Editing a nanobody against a bacterial dTDP-4-dehydrorhamnose 3,5-epimerase

Target epimerase: MSYKDFTVEKSKVFSEVLIIKPSVSIDLRGNIFTSYNKDFYTEILPEGLDFKHDKFAESKYNVLRGLHGDTKTWKLVSCVFGEIYEVVVDMRPDSPTYLKWDAWTLNSNEYSQILIPPHFINGYYVKTEKAVFHYKLAYQGGYIDANEQITVGWNASRLKIEWPCENPILQARDVK

Starting nanobody: EVQLVESGGGLVQAGGSLRLSCVASGITSNLDYAAWYRQPPGNERDWVATILRKLILYADSVKGRFTVSRDNAKNTLYLQMNSLEPEDTATYYCWDDQRRIWGQGTLVTVSS

Here is the predicted structure of the unmutated complex.
């Protein structure tokens, strides 16, 4: 299904993770596109659940954030400036894709977004001198504290993620 | 206890059709997030189609030949398979994403 402003594909690995691509209008001044349309997501998200919380994270070259997720939050993630390597991991023990991962290069040229359901963790590596990560959050009740999140080390040997880096800049919780 | 039971498999000649059913019992809400997978003999389980509420996605190999539908009153997910090919031979499984359970599978054999 495609809305006027979006085309939709699934992850190569996961049937539940979507790549959402805006229709970008380009002219001599630059570009314009729809970054979010609530009606589109009303047909996918659980009934009554809406995105209600937005965050931006600005990071410098060689920074890696993640892997983090939780059991109730849907995330719509994008790179609004620069370029990142976005990784998603399935943390559902009984699923056909448990502990598998998929990844995308997200940037401010194509503006692709990834819709990530609950029980998946994600992280990203900053490939440019600066990048700005944006994500919208949909969850019932209160925001989940870091100590209640699913946290797995960025390079945990059981995941076998092929990151395009060797020694990224990390926060302590991401080393594990 | 929630269970998924697939049915409708069997032996069919190439070019034929089958309709698979996946009946959910013990559920208190609809089959809004579900999928069909298949496992060819001696191979890994392959994705066939996914339902994410109103969004339905198909694998390229079955697009245009297979159709998913849903009857919420009967808690049943269907897979209509047309123009079957020998490569479609597999055990077909229903996956309920909300409850994270598999059905037991139904065997489809397509003869040339």
């Amino acid at each position: 299904m495609s809305y006027k402003d979006f085309t939709v594909e699934k992850s190569k690995v996961f049937s539940e993770v979507l790549i959402i691509k805006p229709s970008v209008s380009i002219d001599l001044r630059g570009n314009i596109f729809t970054s979010y349309n609530k009606d589109f997501y009303t047909e996918i998200l659980p009934e009554g659940l809406d995105f209600k919380h937005d965050k931006f994270a600005e990071s410098k070259y060689n920074v890696l954030r993640g892997l983090h997720g939780d059991t109730k939050t849907w995330k719509l993630v994008s790179c609004v400036f620069g370029e990142i390597y976005e990784v998603v991991v399935d943390m559902r023990p009984d699923s056909p894709t448990y502990l598998k991962w998929d990844a995308w290069t997200l940037n401010s040229n194509e503006y692709s977004q990834i819709l990530i359901p609950p029980h998946f963790i994600n992280g990203y590596y900053v490939k440019t001198e600066k990048a700005v990560f944006h994500y919208k959050l949909a969850y019932q009740g209160g925001y989940i504290d870091a100590n209640e999140q699913i946290t797995v080390g960025w390079n945990a040997s059981r995941l076998k993620i092929e990151w395009p880096c060797e020694n990224p800049i990390l926060q302590a919780r991401d080393v594990k | 206890e929630v269970q998924l039971v697939e049915s409708g498999g069997g032996l069919v000649q190439a070019g034929g059709s089958l309709r698979l059913s996946c009946v959910a019992s013990g559920i208190t809400s609809n089959l809004d997030y579900a999928a069909w997978y298949r496992q060819p003999p001696g191979n890994e389980r392959d994705w066939v189609a996914t339902i994410l509420r109103k969004l339905i996605l198909y694998a390229d190999s079955v697009k245009g030949r297979f159709t998913v539908s849903r009857d919420n009153a009967k808690n049943t997910l269907y897979l209509q398979m047309n123009s079957l090919e020998p490569e479609d031979t597999a055990t077909y499984y229903c996956w309920d994403d909300q409850r994270r359970i598999w059905g037991q599978g139904t065997l489809v054999t397509v003869s040339s």

The site on the target includes helix residues T42, E43 and I44, the following loop from L45 to E47, strand residues K10, L18 and W74, and loops carrying S15, E16 and R92 to P96. Numbering is sequential along each chain, not an antibody scheme. All structures and binding outcomes here are computed, not measured. Every edit is in the nanobody, and each mutant is compared with the parent, the best design so far.

Mutant 1. Problem: Q98 in CDR3 has no steady contact with the target. What does Q98→E do? Solution: The predicted effect is neutral, and the parent stays. E98 also lacks a steady partner, so the added charge probably has little to act on.

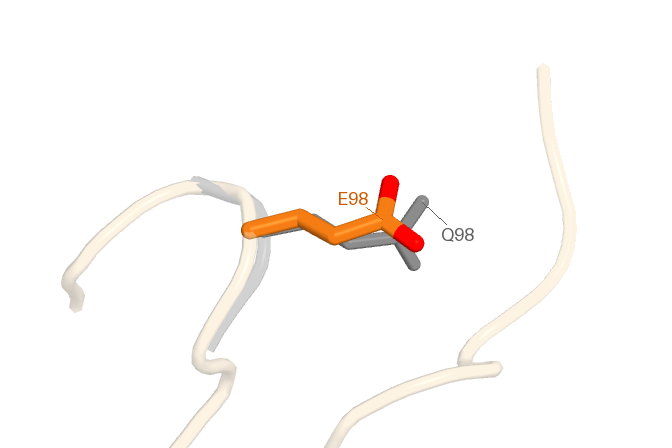
Q98→E, with no target residue near enough to draw; close-ups show old side chains in gray, new ones in orange and target residues in blue. These views use one predicted model apiece and draw its polar contacts as dashes; the text goes by what most predictions agree on, which may be fewer bonds.

Mutant 2. Problem: L55 in CDR2 rests against target M1, L18 and I44. How does L55→M fare? Solution: It scores level with the parent and is not kept. M55 meets target V8, F40 and I44, apparently trading one set of hydrophobic contacts for an equivalent one.

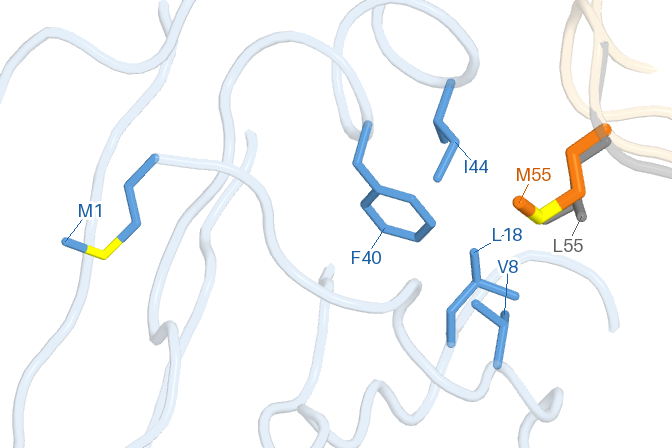
L55→M with target M1, V8, L18, F40 and I44.

Mutant 3. Problem: Y33 in CDR1 hydrogen-bonds to the backbone of target I44 and touches P46 and W74. D97 in CDR3 forms a salt bridge with target R92 but sits near the like-charged E16. What follows from Y33→R/D97→M? Solution: The modelled interface improves, and this becomes the parent. R33 preserves the tyrosine's contacts, while M97 lies against target S15 and E16. Relief of charge repulsion may outweigh the lost salt bridge, though neither edit is tested alone.

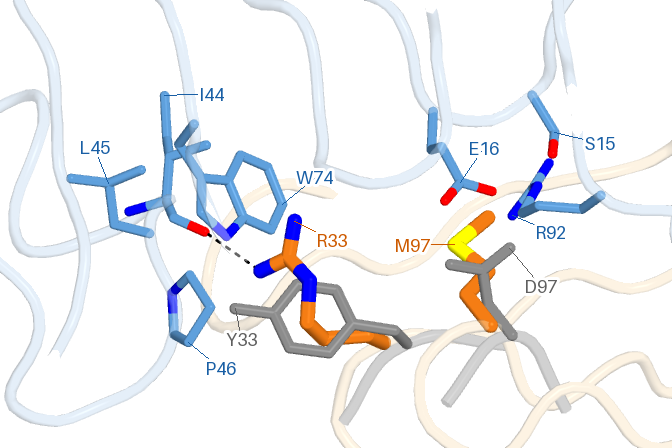
Y33→R/D97→M with target S15, E16, I44, P46, W74 and R92.

Mutant 4. Problem: In CDR1, N30 grazes target E47, and R33 contacts I44, P46 and W74. W95 in CDR3 covers target D94, S95 and P96. What about N30→V/R33→L/W95→T? Solution: Predicted affinity falls sharply, so the parent stands. V30 and T95 have no steady contacts, and L33 reaches only target W74. Removing the broad tryptophan ring is a plausible cause, but the edits are not separated.

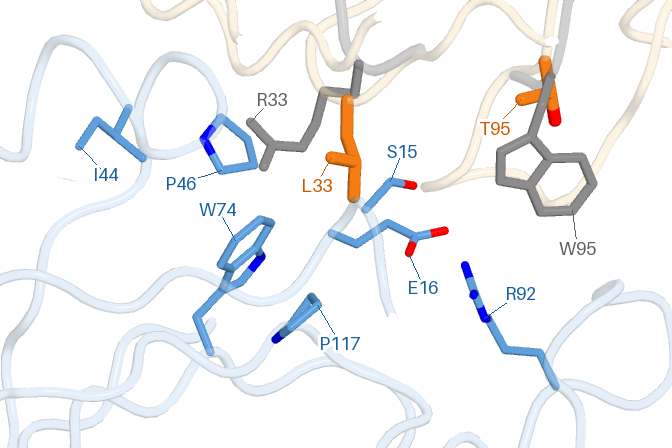
R33→L/W95→T with target S15, E16, I44, P46, W74, R92 and P117.

Mutant 5. Problem: R53 in CDR2 hydrogen-bonds to the backbone of target T42 and L45 and touches P46 and E47. Does R53→K matter? Solution: Predicted affinity holds steady, and R53 stays. K53 keeps both hydrogen bonds, touches target E43 and I44, and adds a salt bridge to E47. The backbone bonds seem to count for more than the charge pair.

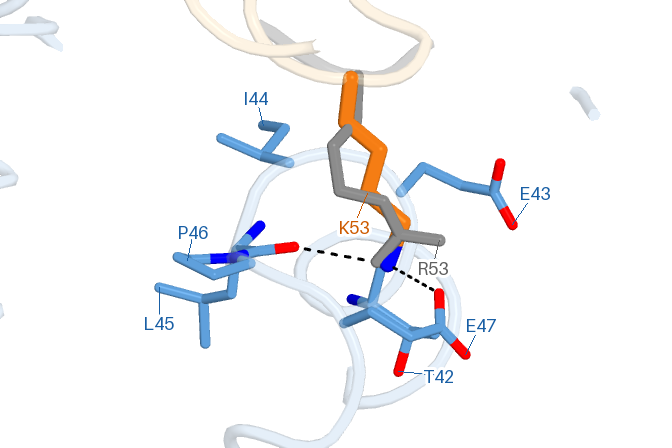
R53→K with target residues T42 to E47.

Mutant 6. Problem: In CDR2, L52 touches target E16 and L18, R53 bonds to the T42 and L45 backbone, and L55 touches V8 and L18. What does L52→F/R53→L/L55→R do? Solution: It scores far below the parent and is dropped. No reliable pose emerges, so new contacts cannot be read. Chemically, L53 cannot donate side-chain hydrogen bonds, and R55 would bring charge to a hydrophobic patch; either might contribute.

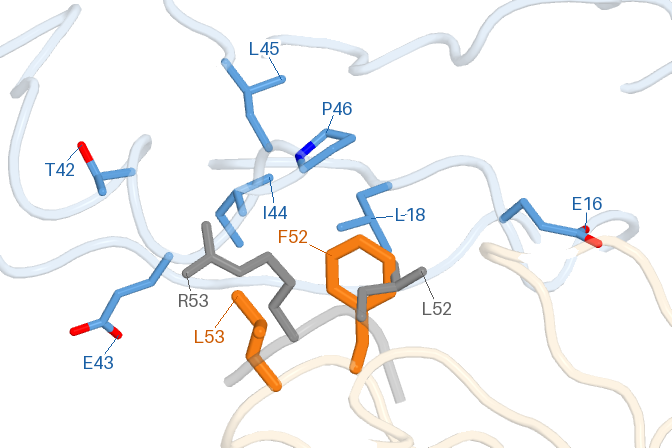
L52→F/R53→L with target E16, L18 and T42 to P46.

Mutant 7. Problem: R33 contacts target I44, P46 and W74, R53 bonds to the T42 and L45 backbone, and Q98 has no steady partner. How does R33→I/R53→N/Q98→E compare? Solution: The predicted effect is positive, and all three edits pass into the parent. I33 gives up the bond to target I44 but still touches P46 and W74. N53 keeps both backbone bonds and nestles against target E43, I44 and L45. E98 and nanobody D32 now reach target P46, and D32 bonds to the E47 backbone. Shorter side chains may allow a closer fit, but no single edit can be credited.

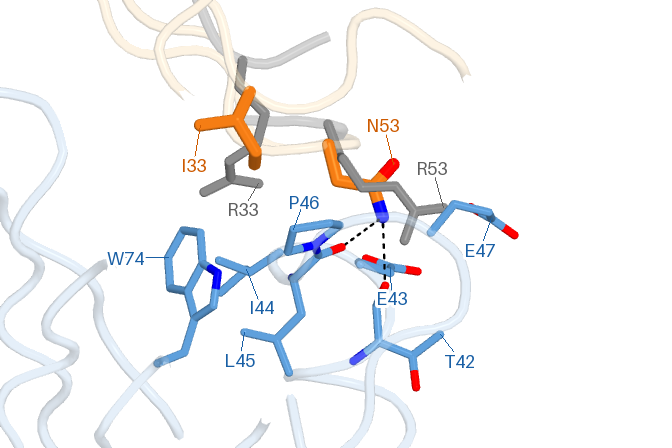
R33→I/R53→N with target T42 to E47 and W74.

Mutant 8. Problem: In CDR2, T50 touches and hydrogen-bonds to target S15, while K54 lies against E43 and pairs with it backbone to backbone. What comes of T50→S/K54→S? Solution: The modelled interface deteriorates severely, and the parent remains. The binding pose is too uncertain to interpret. Serine could in principle make both bonds, so lost side-chain packing is a possible cause.

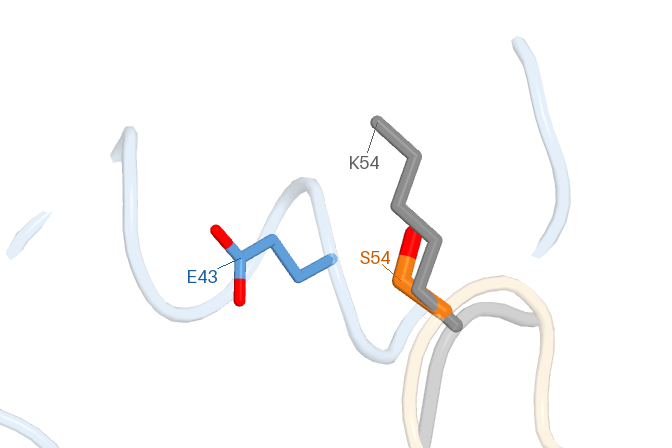
K54→S with target E43.

Mutant 9. Problem: N53 bonds to the backbone of target T42 and L45. What is the effect of N53→H? Solution: Predicted affinity falls steeply, and N53 is retained. H53 touches target E43, I44 and E47 but makes neither bond, and nanobody D32 loses its hold on P46 and E47. The rigid ring probably cannot place a donor where arginine, lysine and asparagine can.

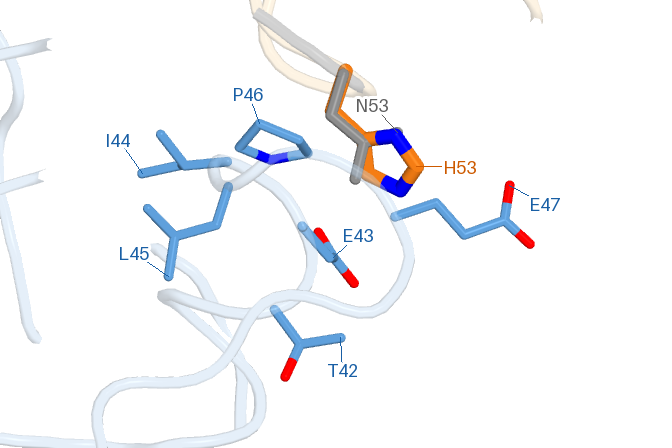
N53→H with target T42 to E47.

Mutant 10. Problem: T50 bonds to target S15, and L55 touches L18 and I44. R100 in CDR3 contacts target R92 and H119 and forms a salt bridge with D94. How does T50→S/L55→R/R100→K fare? Solution: The predicted effect is strongly negative, leaving the parent in place. There is no dependable pose. T50→S and L55→R each appeared in an earlier heavy loss, so both are suspects, though neither is isolated.

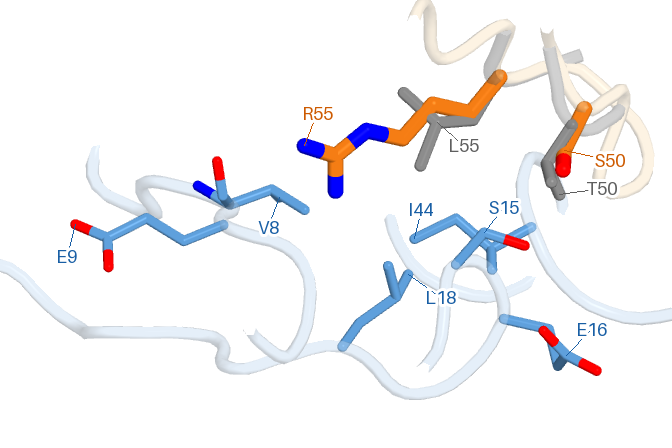
T50→S/L55→R overlaid on the parent's pose, with target V8, E9, S15, E16, L18 and I44.

Mutant 11. Problem: R100 pairs with target D94 and lies against R92 and H119. What does R100→L do? Solution: Predicted affinity rises, making this the parent. L100 loses the salt bridge but keeps contact with target R92 and H119, and nanobody T50 gains contact with E16. Leucine likely supplies the packing without setting a positive charge beside the target's arginine.

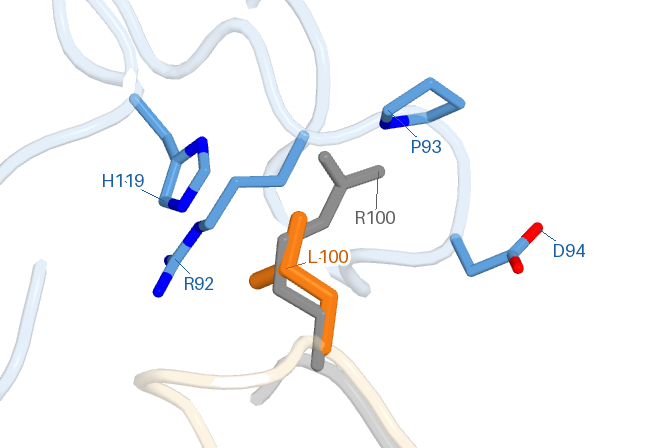
R100→L with target R92, P93, D94 and H119.

Mutant 12. Problem: I33 touches target P46 and W74. Does I33→L change things? Solution: The mutant scores about even with the parent, which keeps I33. L33 contacts only target W74, while nanobody L52 also reaches W74 and E98 gains a backbone hydrogen bond to H119. These shifts may offset the lost contacts. The result also makes leucine at 33 a less likely culprit in mutant 4.

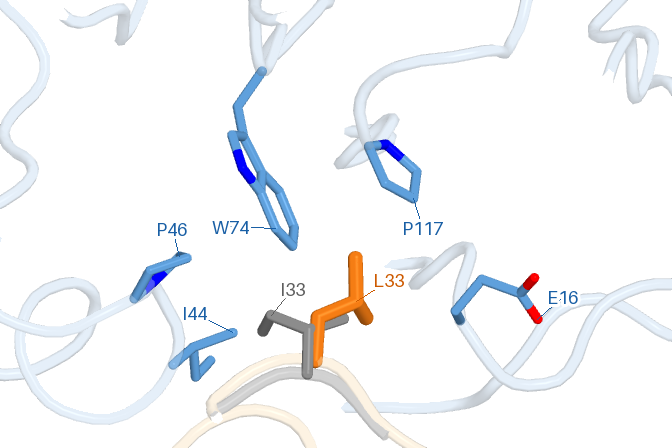
I33→L with target E16, I44, P46, W74 and P117.

Mutant 13. Problem: D32 in CDR1 touches target P46 and bonds to the E47 backbone. What follows from D32→I? Solution: The modelled interface is no better or worse, so D32 stays. I32 simply rests against target E47, suggesting that the hydrogen bond is dispensable.

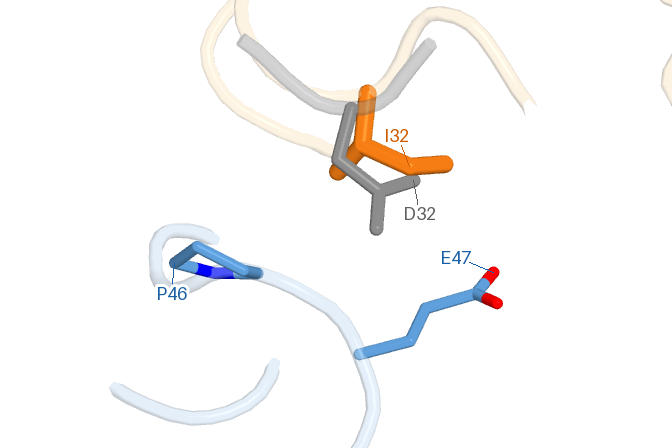
D32→I with target P46 and E47.

Mutant 14. Problem: L52 sits against target E16, L18 and I44. How does L52→I compare? Solution: It scores far below the parent and is set aside. I52 touches the same target residues, so its own contacts do not explain the drop. Nanobody T50 loses packing against target S15 and E16, and E98 leaves P46; branching nearer the backbone may disturb the fit.

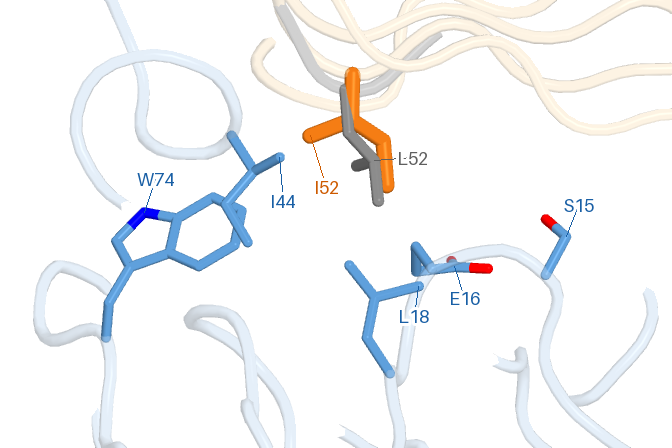
L52→I with target S15, E16, L18, I44 and W74.

Mutant 15. Problem: I33 touches target P46 and W74, L52 touches E16, L18 and I44, and M97 touches E16. What about I33→A/L52→F/M97→F? Solution: The modelled interface deteriorates, and the parent carries on. A33 keeps only target W74. Both phenylalanines add contact with W74, and F97 also reaches P117, but nanobody W47 loses a hydrogen bond to S15. The rings may crowd the site, though the alanine could also be responsible.

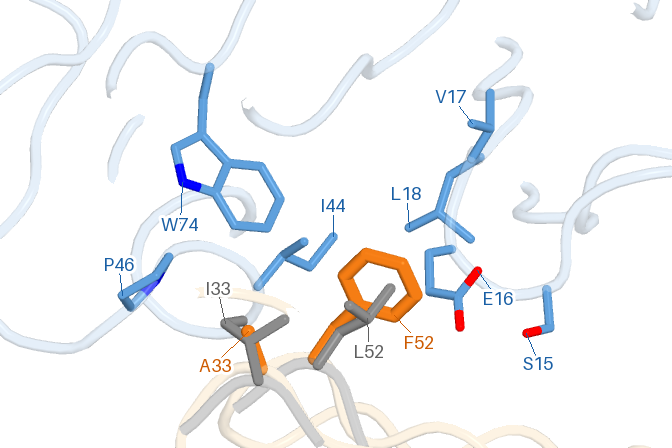
I33→A/L52→F with target S15 to L18, I44, P46 and W74.

Mutant 16. Problem: T50 bonds to target S15 and touches E16, K54 pairs with the E43 backbone, and L57 in CDR2 only brushes K10, S15 and L18. What does T50→S/K54→I/L57→F do? Solution: The predicted effect is negative and large, so nothing is kept. S50 retains the hydrogen bond but not the packing. I54 touches target Y3 and E43 without the backbone bond, and F57 meets L18. Every mutant with T50→S does badly, hinting that the threonine methyl matters, but other edits always accompany it.

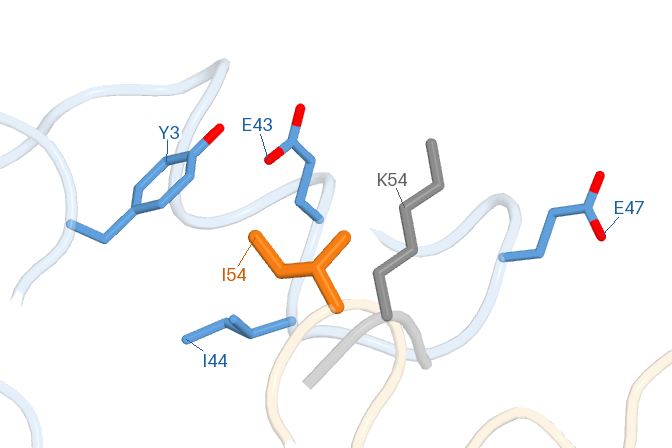
K54→I with target Y3, E43, I44 and E47.

Mutant 17. Problem: L55 lies against target L18 and I44. What comes of L55→G? Solution: Predicted affinity falls drastically, and L55 stays. No trustworthy pose is found. Glycine removes the side chain and may loosen the loop; since methionine is tolerated, hydrophobic bulk is the likely requirement.

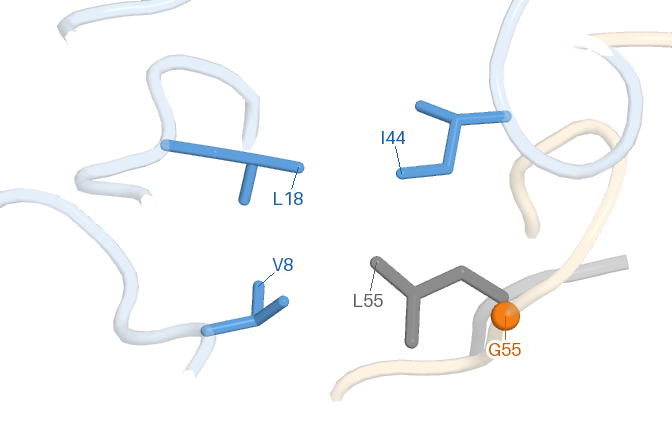
L55→G overlaid on the parent's pose, with target V8, L18 and I44.

The best design is mutant 11, which differs from the start by Y33→I/R53→N/D97→M/Q98→E/R100→L. It scores far above the starting nanobody, and its interface is predicted with confidence.

Final nanobody: EVQLVESGGGLVQAGGSLRLSCVASGITSNLDIAAWYRQPPGNERDWVATILNKLILYADSVKGRFTVSRDNAKNTLYLQMNSLEPEDTATYYCWDMERLIWGQGTLVTVSS

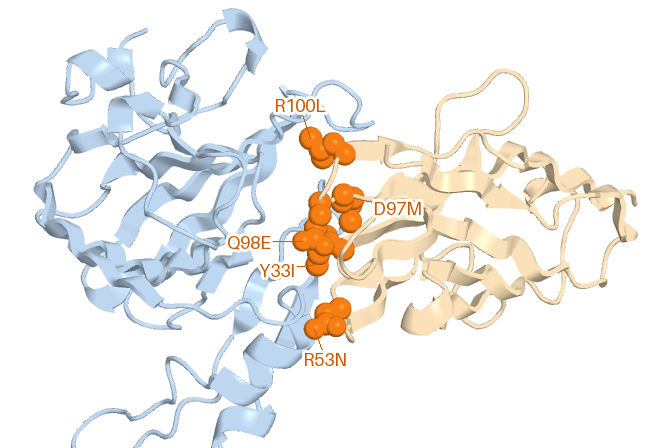
The whole final complex, with the target in pale blue, the nanobody in pale orange and the side chains that differ from the start as orange spheres.

For this target, the predictions favor a binder anchored by CDR2. Position 53 wants a donor that reaches the backbone of target T42 and L45, as asparagine, arginine and lysine do. The hydrophobic surface around target L18 and I44 suits leucine at 52 and leucine or methionine at 55. On weaker evidence from combined edits, the predictions favor keeping T50 at target S15, K54 at E43 and W95 against S95 and P96.

Elsewhere they favor medium-sized nonpolar side chains: isoleucine or leucine at 33 against target W74, leucine at 100 beside R92 and H119, and, less certainly, methionine at 97 beside E16. Positions 32 and 98 accept the alternatives tried. The clearest edits to avoid are isoleucine at 52, histidine at 53 and glycine at 55, with arginine at 55 and serine at 50 also suspect. Neither an extra salt bridge nor an extra aromatic contact guarantees higher predicted affinity.